# Side-chain swaps in a minibinder against a DUF1795 domain-containing protein

The starting design is a helical minibinder of 63 residues, modelled against a DUF1795 domain-containing protein from a Planctomycetaceae bacterium.

Starting design: MRYKRRLRRLLRRSGFSEEEIDEIVERISFKQFLKFVALILVPSARGGSPSSVFDAFKNIFLR

Target: MASRYKKHGISFAYPERWDLAENLEPDQVTISLSSPGTSFLTICLFQDRPDPAEVAEATLEAFRDEYTELDIYPVKAKVGRRPAVAWDLEFFCLELTNSARIRAFRAPRFTCLVLFQGTDQEFEKTEETFRKIARSIRCRGTAHDLPESDETDSDDEEEDIAGDVADDTDD

Here is the predicted structure of the unmutated complex.
Amino acid sequence: MASRYKKHGISFAYPERWDLAENLEPDQVTISLSSPGTSFLTICLFQDRPDPAEVAEATLEAFRDEYTELDIYPVKAKVGRRPAVAWDLEFFCLELTNSARIRAFRAPRFTCLVLFQGTDQEFEKTEETFRKIARSIRCRGTAHDLPESDETDSDDEEEDIAGDVADDTDD
Amino acid sequence: MRYKRRLRRLLRRSGFSEEEIDEIVERISFKQFLKFVALILVPSARGGSPSSVFDAFKNIFLR
Repeated sequence: MASRYKKHGISFAYPERWDLAENLEPDQVTISLSSPGTSFLTICLFQDRPDPAEVAEATLEAFRDEYTELDIYPVKAKVGRRPAVAWDLEFFCLELTNSARIRAFRAPRFTCLVLFQGTDQEFEKTEETFRKIARSIRCRGTAHDLPESDETDSDDEEEDIAGDVADDTDD
Repeated sequence: MRYKRRLRRLLRRSGFSEEEIDEIVERISFKQFLKFVALILVPSARGGSPSSVFDAFKNIFLR
């Protein structure tokens, strides 16, 4: 089952079993999703709309300062339908391999940073969940809300939590 | 615990008080440690105050 978030000019779908939390500051909104395991996804909305490349590089630099064995891969990626500045990271933490995904893009009302991370063992299970969450992200323009018709351009988003839960083990 | 010692060093370097460090380290599991470290590393338009990050951590991980 999936839950929906729709506040602060952003909307997205996410797994019901993931915990969502918000932190609100005058010029920044942070939304975090925690899996039951080691994966988590953080969305930061910067109201002063900084350059997405600068936000992504600041995040990358912070990871470099913390992790001495960090592998960095520039990639092409979108969040929702917007091209994003994108880095894929791999690093060791306490003898476990971790993966992270940095995505940043500018939207009409804010610059958005998305960070997804988890240990590699769980990441193979949750990376598809990340991609589905990221694809579902929609950002509104000015203060006008869209009619509540649910983004008719979406593919099928029926609560699909991972539509892959159809008990299909022969995949 | 190796992650708790590493977490204490990171928190001191980030400007947390010893009271905040003790509270965080006592409550945090390894899974939560990974999430918290990444939260500290995310840039903040407000200058990255340690108190604000700790409040966000409590809201996110200690519900």

The binder's third helix forms the middle of the interface. Its Phe30, Phe33 and Leu34 lie against a patch formed by the target's Cys93, Leu94 and Leu96, while its Ala38 meets target Phe40 and its Leu41 meets target Ala62 and Phe63. The first helix offers arginines to the target's Glu66 and Glu95. The fourth helix and the tail reach the target strand bearing Asp19, Ala21 and Asn23.

All structures and binding outcomes here are computational estimates, and none has been measured. Each variant is built on the running best and compared with it.

## Arginine in place of Ala45

Binder Ala45, in the third helix, rests against target Phe46. The variant scores below the starting design and is set aside. No reliable bound arrangement emerges, so its contacts cannot be read. A long, charged side chain may simply not fit where a methyl group sat.

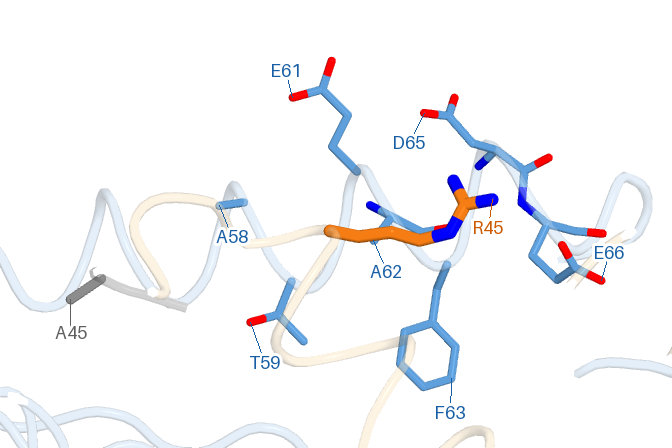
Arginine in place of Ala45, overlaid on the earlier pose near target Ala58, Thr59 and Ala62, with the old side chain gray, the new one orange and target residues blue. Throughout, dashed lines are the polar contacts of just the one model drawn; some don't hold up in repeat predictions, and the text doesn't count them.

## Phenylalanine in place of Leu34

Leu34, also in the binder's third helix, touches target Thr38 and Cys93. The swap brings a large predicted gain, and this variant becomes the running best.

Phe34 keeps the contact with Cys93 and reaches the target's Leu96, Asn98 and Thr119, while its backbone hydrogen-bonds to Gln117. Binder Leu39 and Val42 also pick up target Phe40 and Leu115. The broad ring probably fills a space that leucine left partly empty.

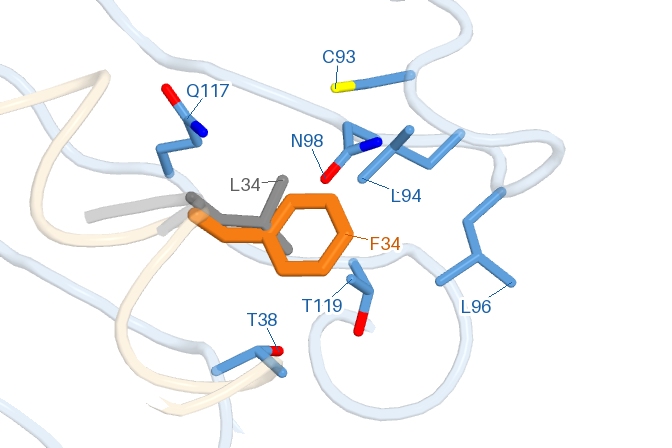
Phenylalanine in place of Leu34, with target Cys93, Leu96, Asn98 and Thr119.

## Tyrosine in place of Arg6, lysine in place of Arg13, valine in place of Ile21 and lysine in place of Gly48

In the binder's first helix, Arg6 and Arg13 both form salt bridges with target Glu66, and Arg6 also touches target Tyr67 and Cys93. Ile21, in the second helix, and Gly48, in a loop, have no lasting contact with the target. Together the swaps score above the running best, and all four are carried forward.

Tyr6 hydrogen-bonds to Glu66 and lies against target Leu94. Lys13 preserves its salt bridge, and Val21 stays clear of the target. Lys48 pairs with the target's Glu25 and Asp27 and touches Gln28. The ring and the added charge pairing are both plausible contributors, but this variant cannot separate them.

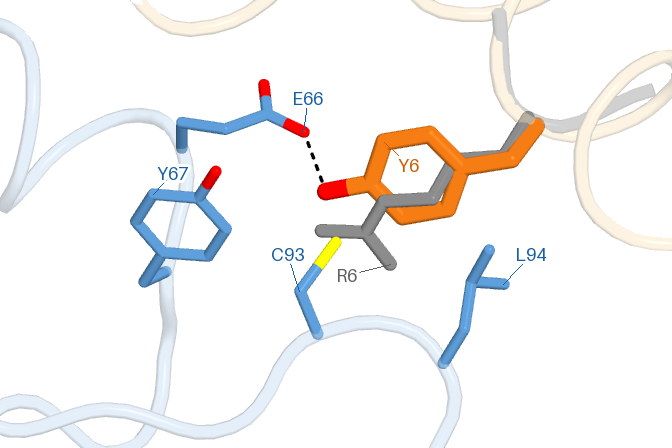
Tyrosine in place of Arg6, with target Glu66, Tyr67, Cys93 and Leu94.

## Lysine in place of Tyr3, glutamine in place of Ala38, isoleucine in place of Arg46 and proline in place of Ala56

Binder Tyr3 grazes target Leu94, Ala38 sits against target Phe40, and Ala56 meets target Asn23. Binder Arg46 lies along the target's Phe46 and Pro50 and forms a salt bridge with Asp48. The predicted effect is strongly negative, and the swaps are dropped.

The model finds no convincing placement for this binder. Glutamine could crowd Phe40, isoleucine cannot make a salt bridge, and proline could distort the fourth helix. Any of these might be responsible.

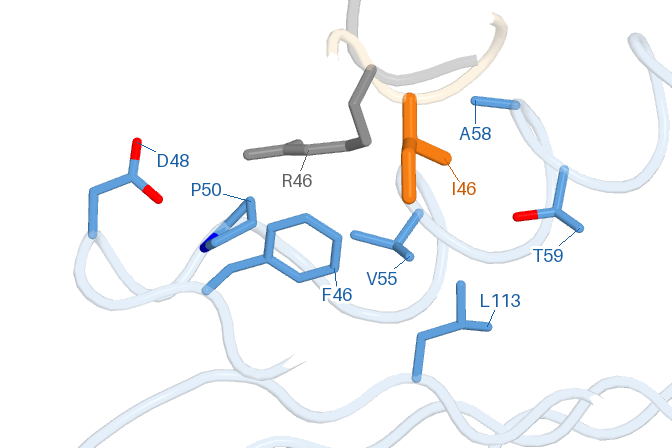
Isoleucine in place of Arg46, with target Phe46, Asp48 and Pro50.

## Arginine in place of Val37

From the binder's third helix, Val37 only brushes target Tyr67. This variant scores far below the running best and is discarded.

Arg37 hydrogen-bonds to the target's Tyr67, Asn98 and Gln117 and touches Phe91 and Cys93. Meanwhile, binder Phe34 loses Cys93, Leu41 loses target Glu66, and Ile60 loses target Ser32. The likely trouble is a bulky charge buried without an acidic partner, disturbing the surrounding fit. New hydrogen bonds need not repay that cost.

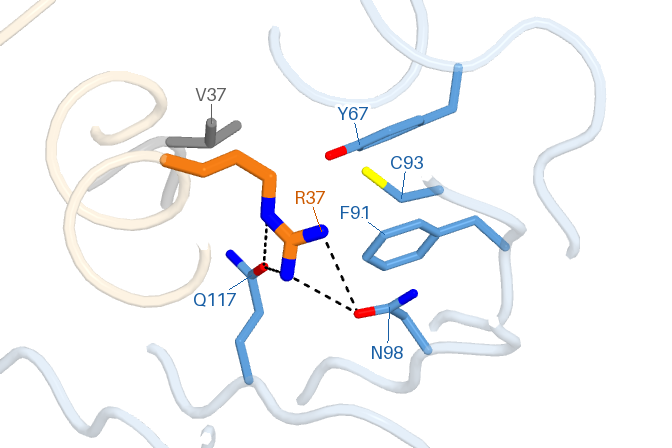
Arginine in place of Val37, with target Tyr67, Phe91, Cys93, Asn98 and Gln117.

## Arginine in place of Tyr6

Binder Tyr6 hydrogen-bonds to target Glu66 and lies against Leu94. Restoring the original arginine gives a predicted loss, so tyrosine stays.

Arg6 regains its salt bridge to Glu66 and touches target Cys93, but does not cover Leu94. This reversal isolates one of the earlier grouped swaps and shows that tyrosine is favored here in its own right. It probably suits a border between polar and nonpolar surface, offering a hydroxyl to one and a ring to the other.

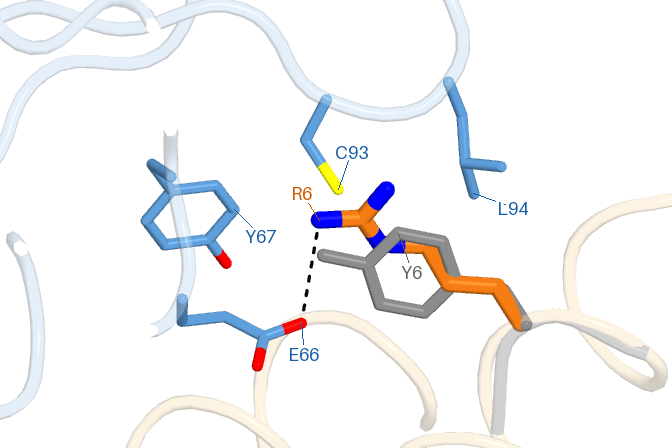
Arginine in place of Tyr6, with target Glu66, Tyr67, Cys93 and Leu94.

## Tryptophan in place of Lys35

Lys35 extends from the binder's third helix across the target's Ser34, Thr38 and Phe40, hydrogen-bonding to the backbone of Ser35 and Gly37. The predicted effect is positive, and tryptophan joins the running best.

Trp35 lies over the target's Ser32, Ser34 and Phe40, with a hydrogen bond to Ser32. Small serines beside an aromatic residue plausibly make a shallow shelf that a flat indole covers better than a flexible lysine. The gain comes even though some contacts fade elsewhere, including that of binder Phe34 with target Leu96.

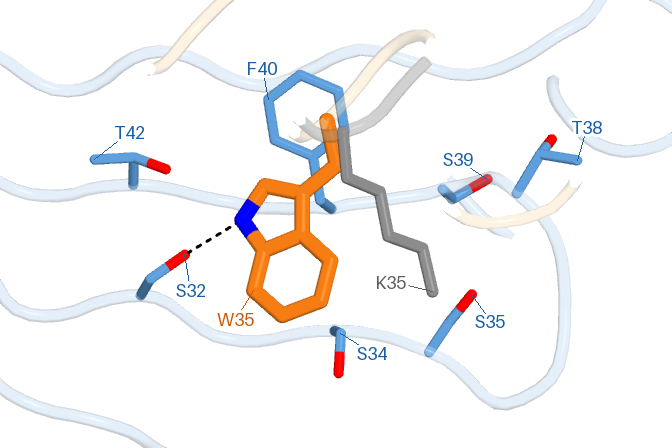
Tryptophan in place of Lys35, with target Ser32, Ser34 and Phe40.

## Glutamate in place of Asn59

Asn59, in the binder's fourth helix, touches and hydrogen-bonds to target Asn23. The result is a predicted loss, and asparagine is retained.

Glu59 still makes a hydrogen bond, but it sits less snugly, and binder Ile60 also loses touch with Asn23. Negative charge may be unwelcome beside a target strand that already carries Asp19, Glu22 and Glu25.

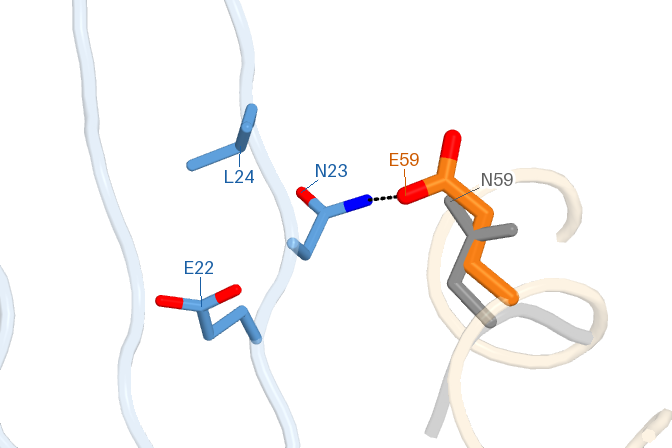
Glutamate in place of Asn59, with target Glu22, Asn23 and Leu24.

## Leucine in place of Pro43

Pro43, in the binder's third helix, initially touched the target's Ala58, Thr59 and Leu113, but in the running best it has no consistent partner. The variant scores above the running best and replaces it.

Leu43 makes only glancing contact with target Gln28 and Thr30, which hardly explains the gain. Elsewhere, binder Phe34 recovers target Leu96, Val42 meets target Leu113, and Lys48 touches target Gln28. Proline lacks the backbone NH used in helical hydrogen bonding, so removing it may let the helix settle better.

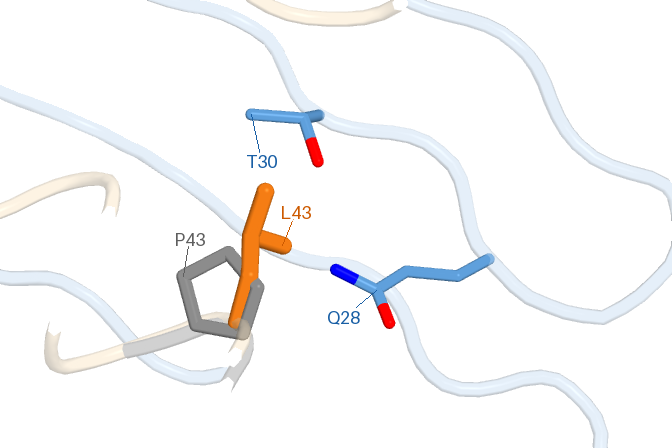
Leucine in place of Pro43, with target Gln28 and Thr30.

## Glutamate in place of Arg2

Arg2, at the start of the binder's first helix, forms a salt bridge with target Glu95. Reversing the charge scores level with the running best, which is kept. Glu2 gives up the bridge and touches target Leu94 instead. This peripheral ion pair seems to contribute little, perhaps because water competes for both charges.

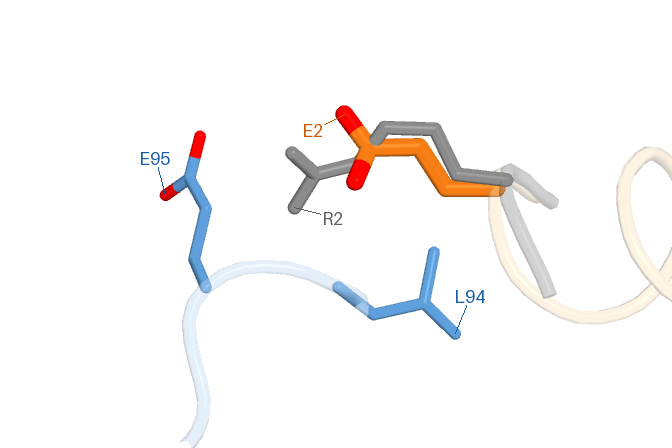
Glutamate in place of Arg2, with target Leu94 and Glu95.

## Threonine in place of Ser29

Ser29 lies in the loop before the binder's third helix, without a regular target contact. The predicted effect is neutral, and serine remains. Threonine does not engage the target either, so its extra methyl group presumably has little to act on.

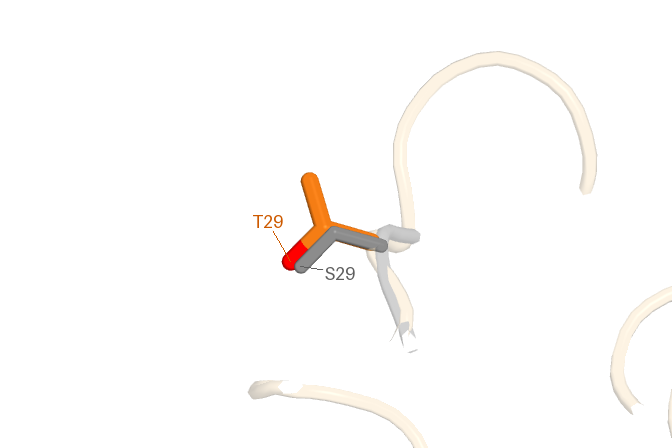
Threonine in place of Ser29, with no target residue near enough to draw.

## Lysine in place of Ser52

Ser52, in the binder's fourth helix, is only loosely in touch with target Glu25. There is no clear predicted gain or loss, and the swap is not adopted. Lys52 forms a salt bridge with Glu25, while binder Lys48 slips off target Gln28. Since Lys48 already pairs with Glu25 in the running best, another lysine may be redundant.

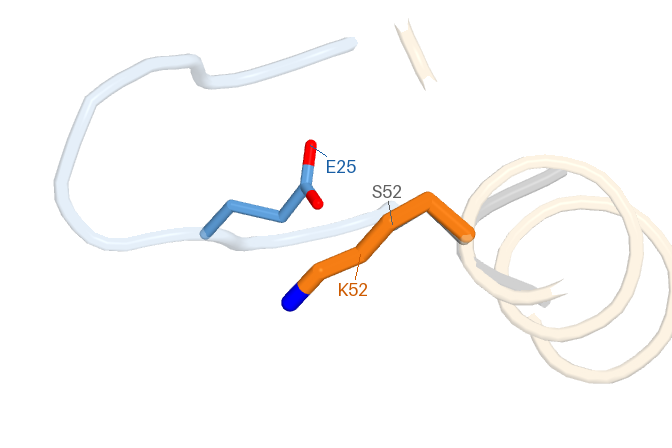
Lysine in place of Ser52, with target Glu25.

## Glutamine in place of Leu43

Binder Leu43 skims target Gln28 and Thr30. Glutamine scores about the same, so leucine stays. Gln43 hydrogen-bonds to Gln28 and binder Ser52 to target Glu25, while binder Lys48 loses its contact with Gln28. That a polar residue serves equally well suggests the earlier gain owed more to losing proline than to leucine's hydrophobicity.

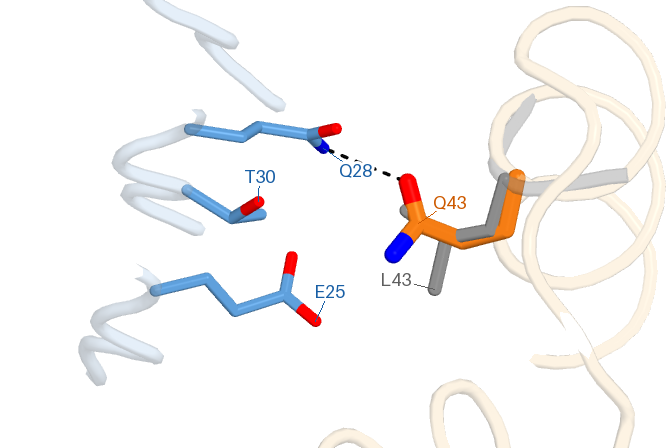
Glutamine in place of Leu43, with target Glu25, Gln28 and Thr30.

## Leucine in place of Lys13, isoleucine in place of Phe30, valine in place of Phe34 and serine in place of Leu43

Binder Lys13 pairs with target Glu66, and Phe30 covers target Leu96. Phe34 sits among the target's Cys93, Leu96, Asn98 and Thr119, and Leu43 lightly meets target Gln28 and Thr30. The combination produces a large predicted loss and is abandoned.

No dependable complex is predicted. Shrinking Phe34 is a natural suspect, given the gain when that ring arrived. However, another ring and a salt bridge go with it, so no single swap can be blamed.

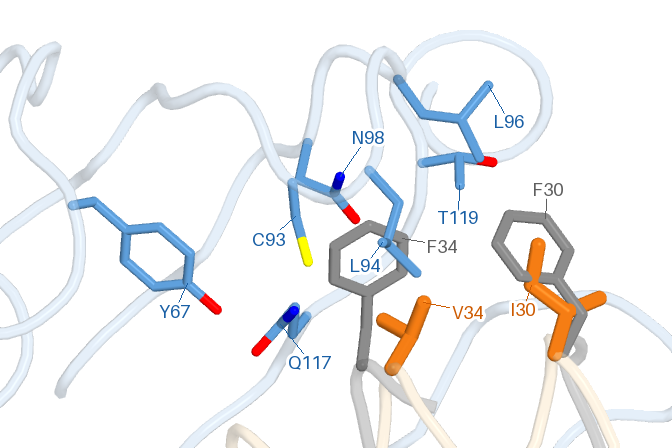
Valine in place of Phe34 and isoleucine in place of Phe30, with target Cys93, Leu94, Leu96, Asn98 and Thr119.

## Asparagine in place of Ala56

Ala56 faces target Asn23 from the binder's fourth helix. The variant scores on a par with the running best and is not carried forward. Asn56 keeps the contact and adds a hydrogen bond to Asn23. That bond may merely replace ones that both amides would otherwise make with water.

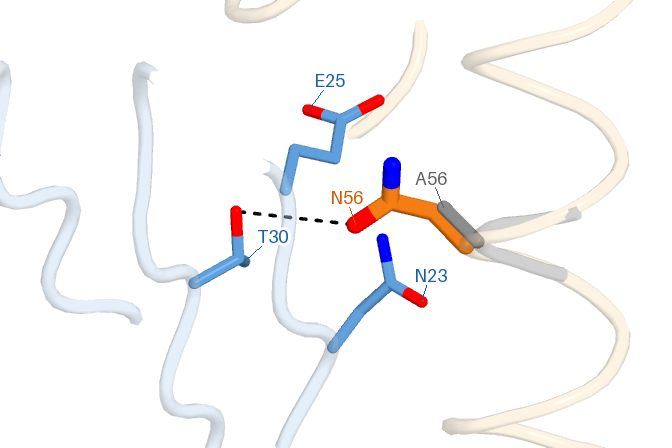
Asparagine in place of Ala56, with target Asn23, Glu25 and Thr30.

## Isoleucine in place of Arg63

The binder's terminal Arg63 forms a salt bridge with target Asp19, hydrogen-bonds to the backbone of Leu20 and touches Ala21. The predicted effect is negligible, and arginine is kept. Ile63 holds none of these contacts. Chain ends are often mobile, which may explain why such a well-connected residue counts for so little.

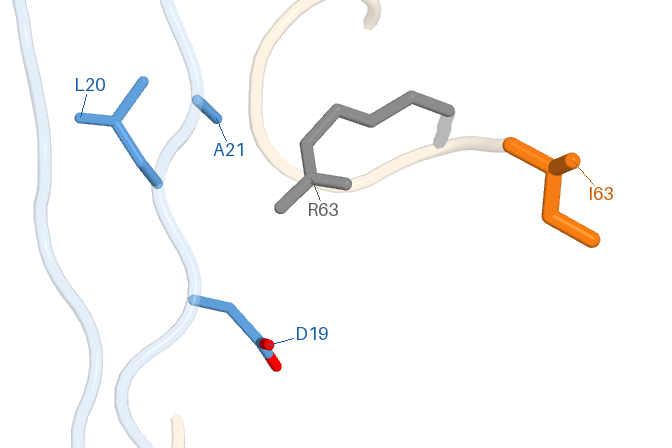
Isoleucine in place of Arg63, with target Asp19, Leu20 and Ala21.

## Lysine in place of Leu43

Binder Leu43 still has just its light contact with target Gln28 and Thr30. With lysine, the variant scores neither clearly above nor below the running best, which stands. Lys43 forms a salt bridge with target Glu25, and the neighboring contacts shift as they did with glutamine. Nonpolar, polar and charged side chains all serve here, again pointing to a backbone effect.

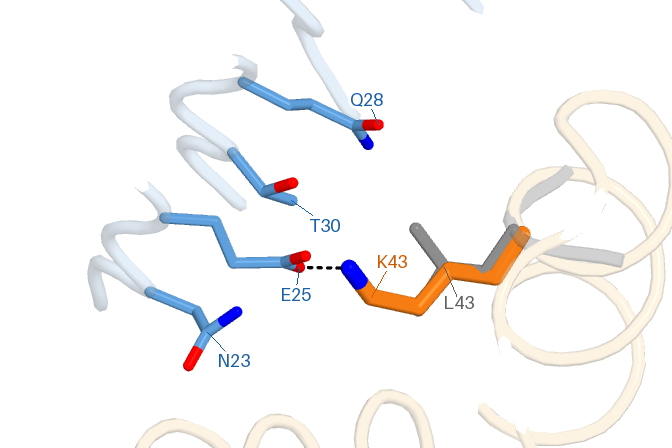
Lysine in place of Leu43, with target Asn23, Glu25, Gln28 and Thr30.

## The final design

The best design overall is the one made by putting leucine in place of Pro43. It carries Tyr6, Lys13, Val21, Phe34, Trp35, Leu43 and Lys48, scores far above the starting design, and has a confidently predicted interface.

Final design: MRYKRYLRRLLRKSGFSEEEVDEIVERISFKQFFWFVALILVLSARGKSPSSVFDAFKNIFLR

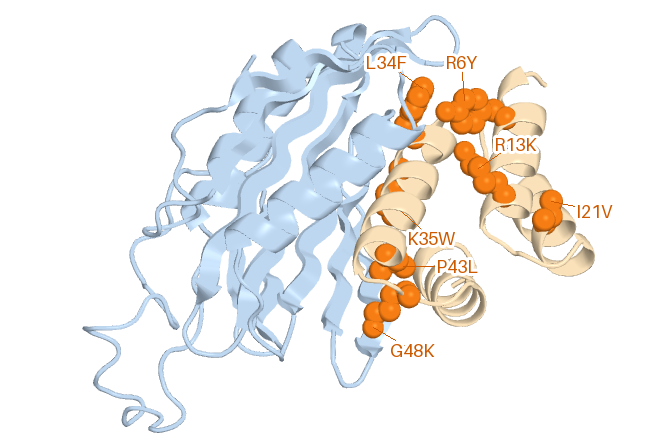
The whole final complex, with the target pale blue, the binder pale orange and the side chains that differ from the start shown as orange spheres.

## What this target wants from a binder

The predictions favor aromatic side chains at three binder positions. Phenylalanine at 34 fits among the target's Cys93, Leu96, Asn98 and Thr119. Tryptophan at 35 covers target Ser32, Ser34 and Phe40, and tyrosine at 6 spans target Glu66 and Leu94. Binder Phe30, Phe33, Ala38, Leu41 and Val42 complete the nonpolar face, though none is tested alone.

Around that face, the modelled interface pairs binder Lys13, Arg46 and Lys48 with target acids, but their individual worth is unresolved. The salt bridges at binder positions 2 and 63 appear dispensable, and extra polar bonds from 43, 52 or 56 bring no predicted gain. Position 43 accepts leucine, glutamine or lysine about equally.

The predictions argue against proline at binder position 43, against arginine replacing the small side chains at 37 and 45, and against glutamate at 59, where neutral asparagine does better. They favor a well-fitted central helix with aromatic anchors over added charge pairs at the rim.